The starting design is a nanobody modelled against a Streptomyces protein that contains a resolvase/invertase-type recombinase catalytic domain.

Target sequence: MPDDVIVGYLRRLDGTDDNAVRQLVLAMRNFADAKRLVLTMVFVEQEPGVTSTLGTMTRYCLRHGIRQVVVPSALHLNRLPGLAALSRELLAQSIGGQVWIATGGEDA

Starting nanobody: EVQLVESGGGVVQPGGSLRLSCAASGFTVSSYDMSWVRQAPGKGPEWVSSISAGSGDTLYADSVKGRFTISRDNSKNTLYLQMNSLRPEDTALYYCAKEDLRGNIINIYSSQGTLVTVSS

Structure prediction before any mutation:
Amino acid sequence: MPDDVIVGYLRRLDGTDDNAVRQLVLAMRNFADAKRLVLTMVFVEQEPGVTSTLGTMTRYCLRHGIRQVVVPSALHLNRLPGLAALSRELLAQSIGGQVWIATGGEDA
Amino acid sequence: EVQLVESGGGVVQPGGSLRLSCAASGFTVSSYDMSWVRQAPGKGPEWVSSISAGSGDTLYADSVKGRFTISRDNSKNTLYLQMNSLRPEDTALYYCAKEDLRGNIINIYSSQGTLVTVSS
């Protein structure tokens, strides 16, 4: 079902090596599995200071009707918590859906 | 088209050994980081081991270090996981994953996996 599809987004932050990327992808897979969603792709900003991959992901989601995105933590949206919250809201509005944070429990 | 086909699973007693195989087609195994991932009943996926492109450097989850060995055979385009000293908590569906960690898009491929059951 297209409604069950989720894509991931992450940034290579300072000190993020390939093993760290692998662990972040697995965290998003675990989140998707717990929500009974199908993670099909993870979009990765490989270069510091660039957000072109975020734009690519947003266009992909709009083209394919994908309304759910997961990020490993708010830091992947912005280093500053207020700006990260704003970015999350703007991205959710752009795709007409939701942006999830994988490190937070959504239900206790 | 990328395909990964796992085999070698089965039922084994605690302390036993199994060797899992992952036959790859559509790409060259040694050109990509490759991983084994497992999913125990009722749980989410857990990373087990990886082997790096080119150099073949290996990494292991703490829970399997010293018991499991990842390897590849480039002539057969096949990834292996040698599992020794198996424990009941190793019971899971095991599958391999092609990783493209340096690309801007990482595709998550589906495969059937191979079931390992460790029980007396």

Residues are numbered sequentially along each chain, not by an antibody scheme. All structures and binding effects here are computed estimates that have not been tested by experiment.

The binder's CDR3 loop lies along a target strand, its Asn104, Ile106 and Ile108 pairing backbone to backbone with target Val44, Val42 and Thr40. On a neighbouring target helix, Arg22 meets binder Trp47, Ser50 and Glu99. This design is the initial reference, meaning the best so far, from which each trial is made and against which it is judged.

What happens if binder Gly54 goes to Arg and Ile106 to Tyr? The pair is predicted to impair binding severely. Gly54 has no stable contact in the reference, while Ile106 pairs with target Val42 and rests against Val44. Both replacements add bulk, but the variant cannot be placed reliably on the target, so the cause stays open.

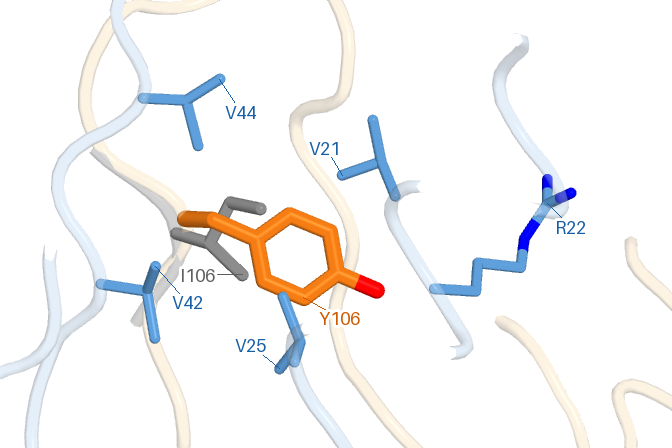
Binder Ile106 to Tyr near target Val25, Val42 and Val44, with the old side chain gray, the new one orange and target residues blue. These views use one predicted model apiece and draw its polar contacts as dashes; only those that persist from model to model count as bonds in the text.

How about binder Ile105 to Leu with Asn107 to Pro? These are expected to reduce affinity greatly. Ile105 lies against target Met41 and Phe43, and Asn107 only grazes Thr40 and Met41. No dependable pose emerges for the variant. Proline restricts the backbone and may distort the paired strand, though the reshaped side chain at 105 could also matter.

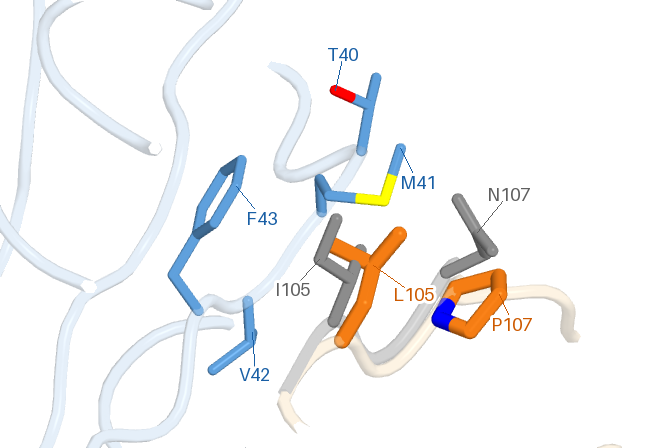
Binder Ile105 to Leu and Asn107 to Pro beside target Thr40, Met41 and Phe43.

What follows from binder Arg102 to Asp, Gly103 to Tyr and Ile105 to Phe? Binding is predicted to be badly impaired. In the reference, Arg102 forms a salt bridge with target Asp18, and both it and Gly103 make backbone hydrogen bonds to Gln46. The new contacts are uncertain, but reversing the charge would forfeit that bridge, and the added rings may crowd the loop.

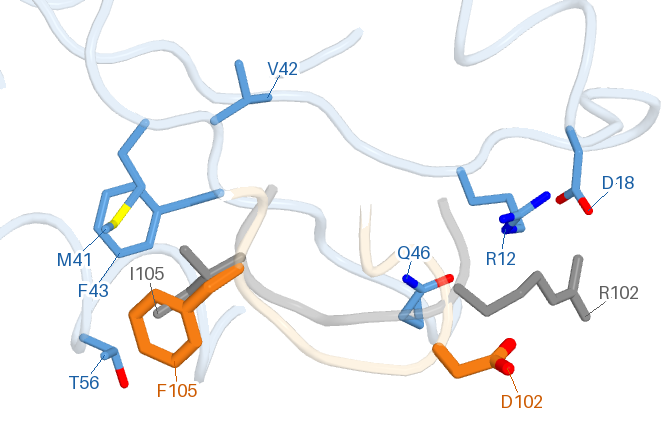
Binder Ile105 to Phe and Arg102 to Asp with target Arg12, Asp18, Met41 and Phe43.

Where does binder Leu101 to Tyr with Arg102 to Ser lead? It is expected to reduce affinity sharply, leaving no trustworthy pose. Leu101 sits against target Asp18 and Arg22. Serine at 102 would remove a positive charge near target Arg12, but also the salt bridge to Asp18, so easing one repulsion may cost an attraction.

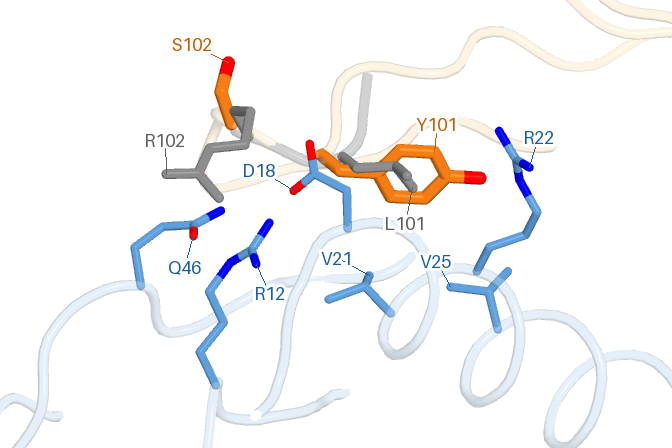
Binder Leu101 to Tyr and Arg102 to Ser near target Arg12, Asp18 and Arg22.

What if the binder takes Asp33 to Arg, Leu101 to Ile and Ile106 to Leu? Together they are predicted to impair binding heavily. Binder Asp33 lies near the like-charged target Asp18, so a positive residue seems chemically reasonable, and the other replacements merely move a branch in side chains touching target Arg22 and Val44. With the variant's position unresolved, contacts do not explain the result.

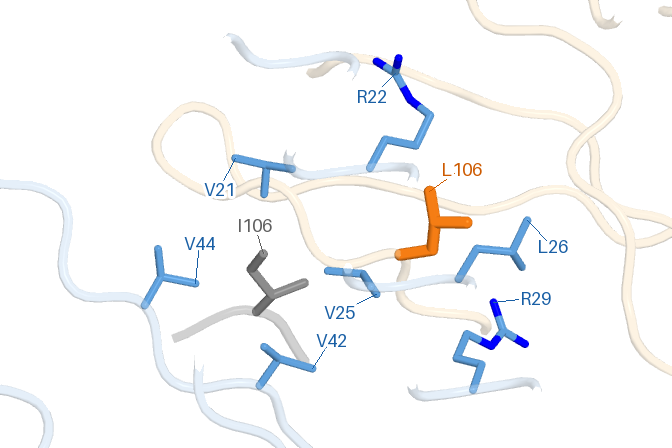
Binder Ile106 to Leu, overlaid on the reference pose, near target Val25, Val42 and Val44.

How does the binder fare with Arg102 to Ser, Gly103 to Gln and Ile105 to Phe? Affinity is expected to be much reduced, and no reliable arrangement is found. The set removes the charge that pairs with target Asp18, a flexible glycine by Gln46 and the isoleucine against Met41 and Phe43. Any of these could contribute.

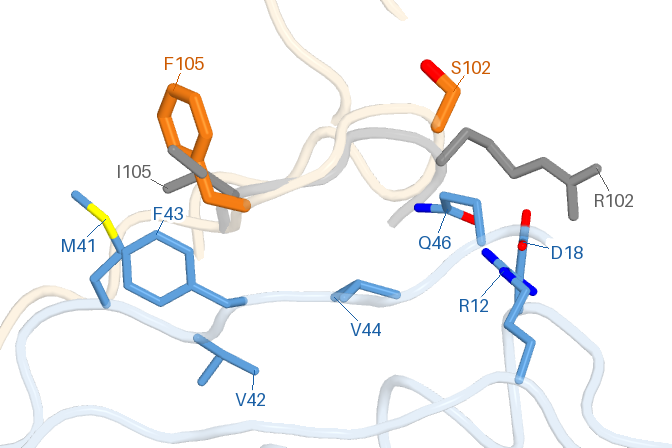
Binder Ile105 to Phe and Arg102 to Ser with target Asp18, Met41, Phe43 and Gln46.

What comes of binder Ile106 to Tyr, Asn107 to Thr and Ile108 to Met? This combination is predicted to improve binding greatly, and all three replacements pass into the new reference. Tyr106 keeps the backbone pairing with target Val42 and lies against Val25 and Val42, where isoleucine touched Val44. Thr107 settles onto target Met41, which asparagine only brushed. Met108 gives up target Leu39 and Thr40, including the backbone bond, but keeps Arg29 and reaches Leu26.

Elsewhere, binder Val37 and Pro45 also close onto target Leu26, and Trp47 meets Asn19. Binder Asp33 no longer sits near target Asp18, while hydrogen bonds from binder Gln39 and Tyr95 to target Asp33 and Arg29 disappear. Better nonpolar coverage of the helix plausibly outweighs those losses, though no single replacement can take the credit. Tyr106 also appeared in the first trial, which suggests that either Arg54 was the trouble there or tyrosine needs these neighbours.

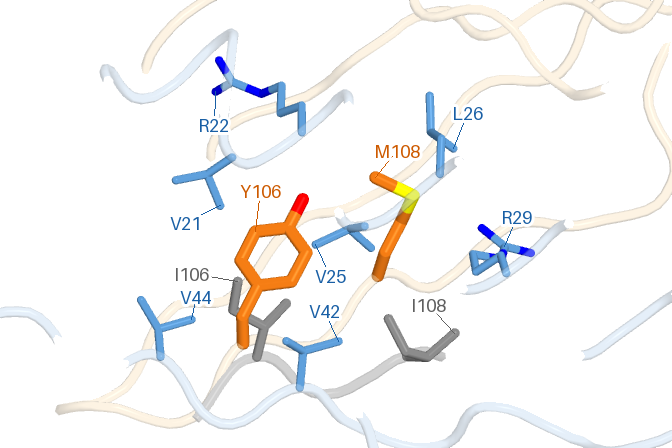
Binder Ile106 to Tyr and Ile108 to Met with target Val25, Leu26, Arg29 and Val42.

What do binder Asp33 to Lys and Ala53 to Gly do? They are expected to enhance affinity, and both are carried forward into the reference. Binder Asp33, which by now bridges to target Arg22, gives way to a lysine that bridges to Asp18, despite the like charge of Arg22 nearby. Binder Tyr95 regains its hydrogen bond to target Arg29. Position 53 makes no lasting contact either way, so the new charge pairing is a tempting explanation, but an indirect effect of glycine remains possible.

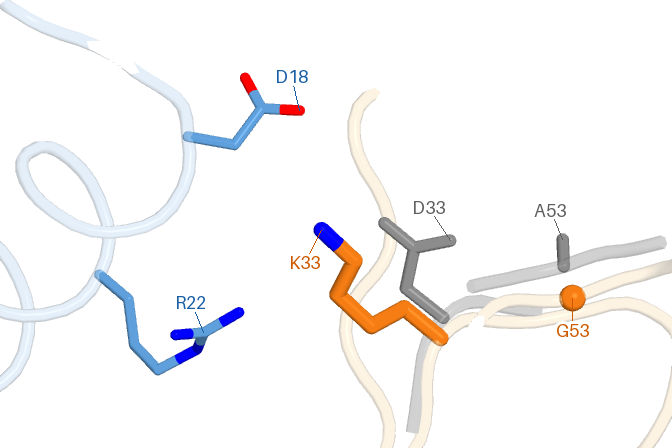
Binder Asp33 to Lys and Ala53 to Gly with target Asp18 and Arg22.

And binder Asn104 to Tyr with Ile105 to Tyr? The two are predicted to impair binding strongly. Tyr104 keeps the backbone pairing with target Val44 and touches Phe43, Thr53 and Thr56, but lacks asparagine's side-chain hydrogen bonds to Thr53 and the Val44 backbone. Tyr105 covers target Met41 and Phe43 as isoleucine did, and binder Tyr95 loses its bond to target Arg29. The added aromatic surface seems a poor trade for specific hydrogen bonds.

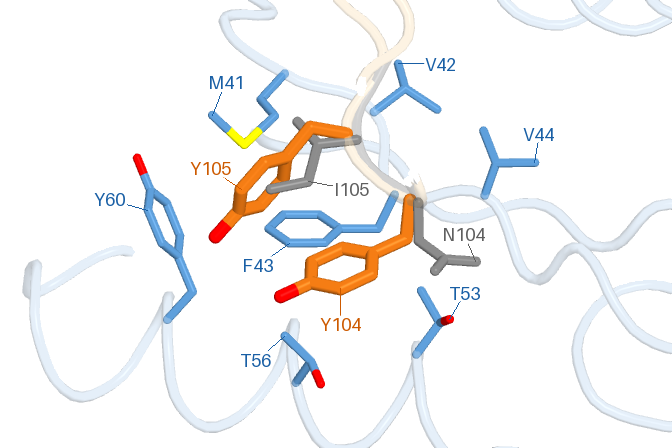
Binder Asn104 to Tyr and Ile105 to Tyr near target Met41, Phe43, Val44 and Thr53.

What would you expect from binder Ser52 to Gly, Asn104 to Gly and Met108 to Phe? The set is expected to reduce affinity. Position 52 has no persistent contact before or after, and Phe108 keeps target Leu26 while adding Arg29. Gly104 retains only the backbone pairing with target Val44, and the bonds from binder Gly103 to target Gln46 and from Tyr95 to Arg29 vanish. Again, lost hydrogen bonds may outweigh extra packing.

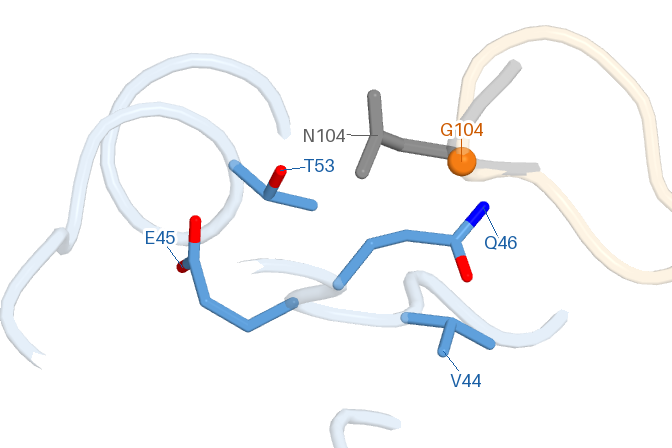
Binder Asn104 to Gly beside target Val44, Gln46 and Thr53.

How do binder Lys33 to Phe, Leu101 to Gln and Tyr106 to Arg compare with the reference? They are predicted to impair binding severely, and the variant's placement is uncertain. Leu101 now only skims the target, so likelier causes are the missing salt bridge to target Asp18 and a charge introduced where tyrosine covers the nonpolar Val25 and Val42.

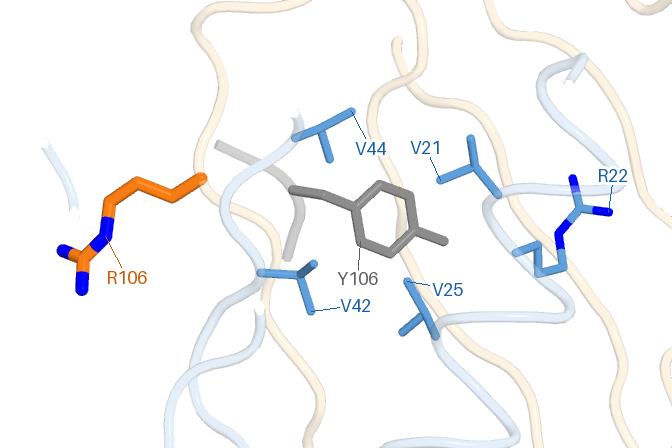
Binder Tyr106 to Arg, overlaid on the reference pose, near target Arg22, Val25 and Val42.

What about binder Tyr106 to Thr with Thr107 to Ser? This is expected to reduce affinity by a wide margin. The reference side chains cover target Val25, Val42 and Met41. Smaller ones may leave that greasy surface poorly filled, although there is no credible pose to check this against.

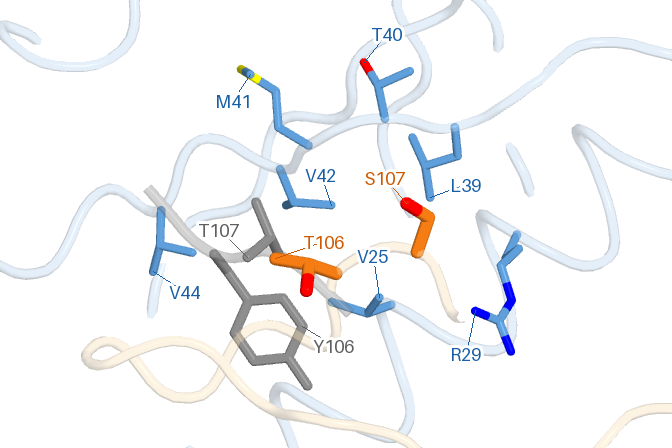
Binder Tyr106 to Thr and Thr107 to Ser, overlaid on the reference pose, with target Val25, Met41 and Val42.

Which way do binder Leu101 to Asp, Ile105 to Trp and Thr107 to Gln move the design? They are predicted to impair binding greatly. Ile105 and Thr107 both lean on target Met41, and larger side chains may not fit there. Asp101 also brings a negative charge to a lightly engaged position. Without a settled pose, these remain conjectures.

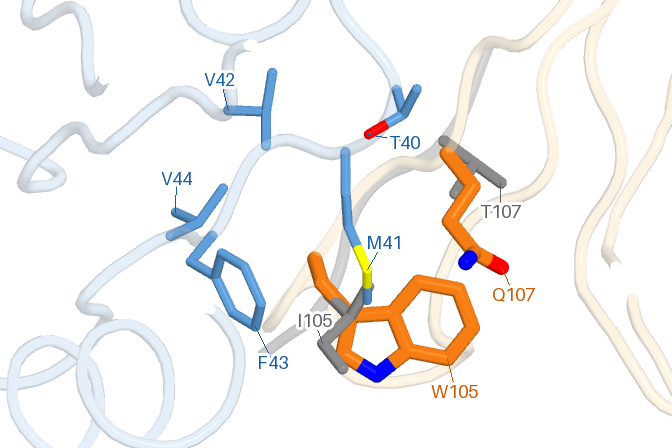
Binder Ile105 to Trp and Thr107 to Gln along target Thr40, Met41 and Phe43.

What results from binder Lys33 to Leu, Asn104 to Phe and Tyr106 to Phe? Affinity is expected to be drastically reduced. The new contacts cannot be read reliably, but leucine cannot form lysine's salt bridge with target Asp18, nor can phenylalanine supply asparagine's side-chain hydrogen bonds to Val44 and Thr53.

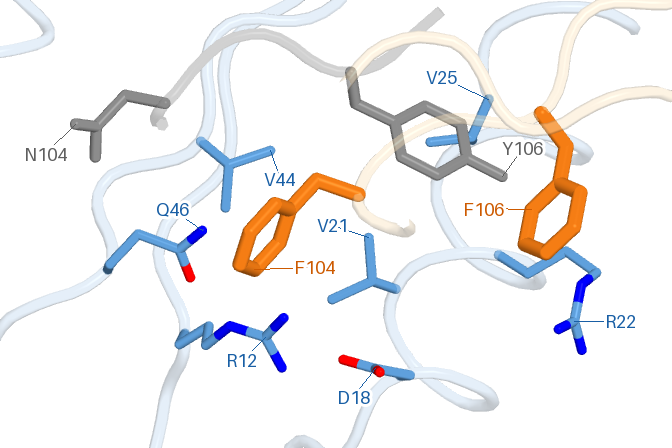
Binder Asn104 to Phe and Tyr106 to Phe, overlaid on the reference pose, near target Val25, Val44 and Gln46.

And if binder Ser35 goes to Arg alongside Tyr106 to Phe? That is predicted to impair binding heavily, with no convincing pose. Ser35 lies just within reach of target Arg22, so arginine could bring both crowding and repulsion. Phenylalanine retains the ring that covers target Val25 and Val42, but its own effect is not isolated.

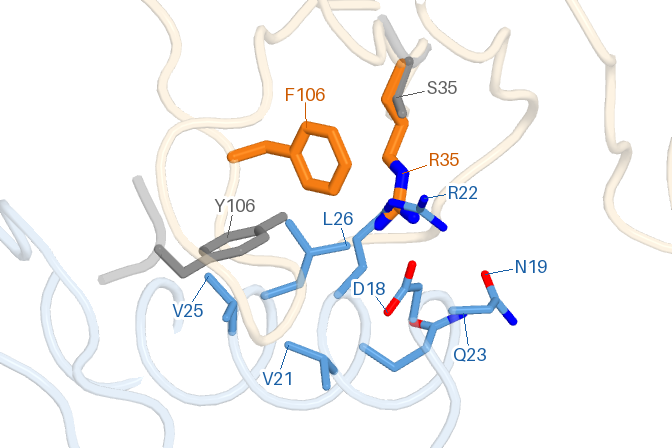
Binder Tyr106 to Phe and Ser35 to Arg, overlaid on the reference pose, near target Arg22, Val25 and Leu26.

How does binder Lys33 to Gln with Tyr106 to Phe turn out? It is expected to reduce affinity steeply, and the pose is again doubtful. Neutral glutamine cannot keep the salt bridge to target Asp18. Every variant with Phe106 fares poorly, hinting that tyrosine's hydroxyl matters, yet the reference shows no target hydrogen bond for it, and each variant carries another plausible cause.

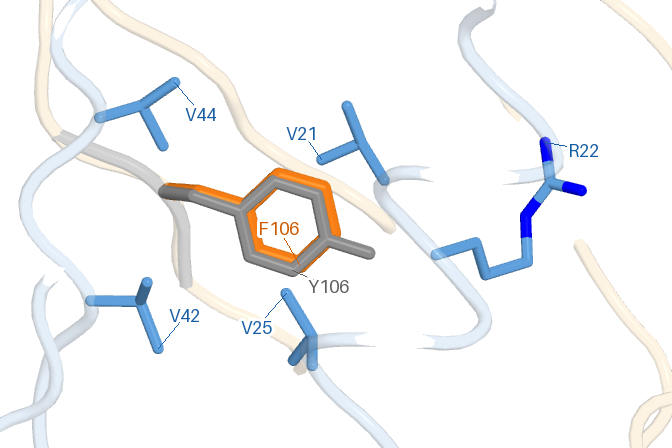
Binder Tyr106 to Phe among target Val21, Val25, Val42 and Val44.

What is the effect of binder Leu101 to Ser, Asn104 to Leu and Ile105 to Asn? Binding is predicted to be greatly impaired. In the reference, polar Asn104 faces target Thr53 and nonpolar Ile105 faces Met41 and Phe43. Reversing that pattern probably mismatches both sites, though the variant's geometry is unresolved.

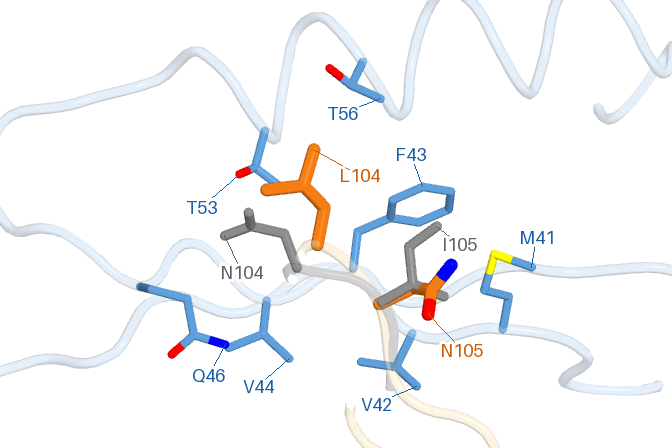
Binder Asn104 to Leu and Ile105 to Asn with target Met41, Phe43, Val44 and Thr53.

Where do binder Ser35 to Trp, Asn104 to Ser and Tyr106 to Met leave things? They are expected to reduce affinity sharply, and no clear pose appears. Tryptophan may crowd target Arg22, serine may be too short to link Val44 and Thr53, and methionine offers no ring to Val25 and Val42.

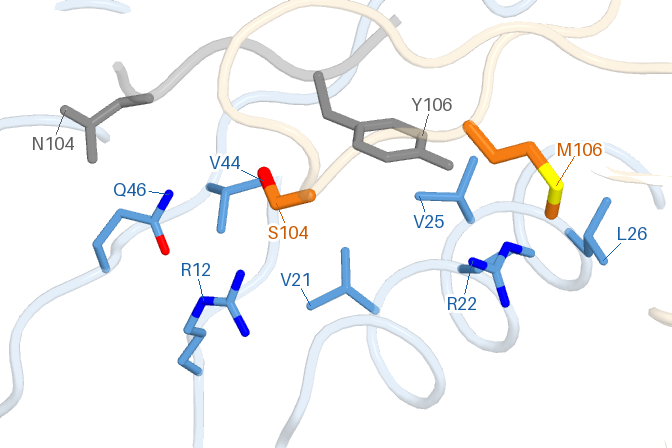
Binder Tyr106 to Met and Asn104 to Ser, overlaid on the reference pose, near target Val25, Val44 and Gln46.

The best design overall therefore carries Asp33 to Lys, Ala53 to Gly, Ile106 to Tyr, Asn107 to Thr and Ile108 to Met. Together these are predicted to improve binding greatly over the start, with a confidently modelled interface.

Final nanobody: EVQLVESGGGVVQPGGSLRLSCAASGFTVSSYKMSWVRQAPGKGPEWVSSISGGSGDTLYADSVKGRFTISRDNSKNTLYLQMNSLRPEDTALYYCAKEDLRGNIYTMYSSQGTLVTVSS

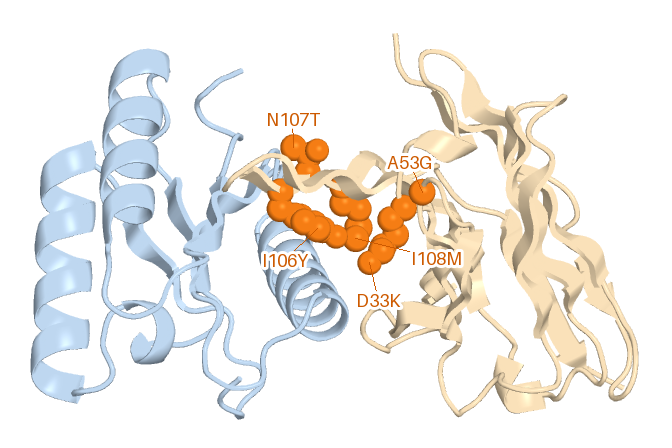
The whole final complex, with the target pale blue, the binder pale orange and side chains that differ from the start as orange spheres.

So what does this target want from a binder? The predictions favor a loop whose backbone pairs with target Val44 and Val42 through binder positions 104 and 106. Along it, they favor a compact polar Asn104 bonding to target Thr53 and Val44, branched Ile105 and Thr107 against Met41, aromatic Tyr106 over Val25 and Val42, and flexible, nonpolar Met108 on Leu26. On the helix, binder Val37 and Pro45 help cover target Leu26, while Trp47, Ser50 and Glu99 hold target Arg22. Binder Tyr95 and Ser110 hydrogen-bond to target Arg29, and positive Lys33 meets target Asp18.

Because the replacements always come in groups, these preferences are inferences about combinations. Within that limit, the predictions argue against proline in the paired strand, bulky residues at binder positions 35 and 105, small or charged residues at 106, and giving up the hydrogen bonds of Asn104 or the salt bridge of Lys33.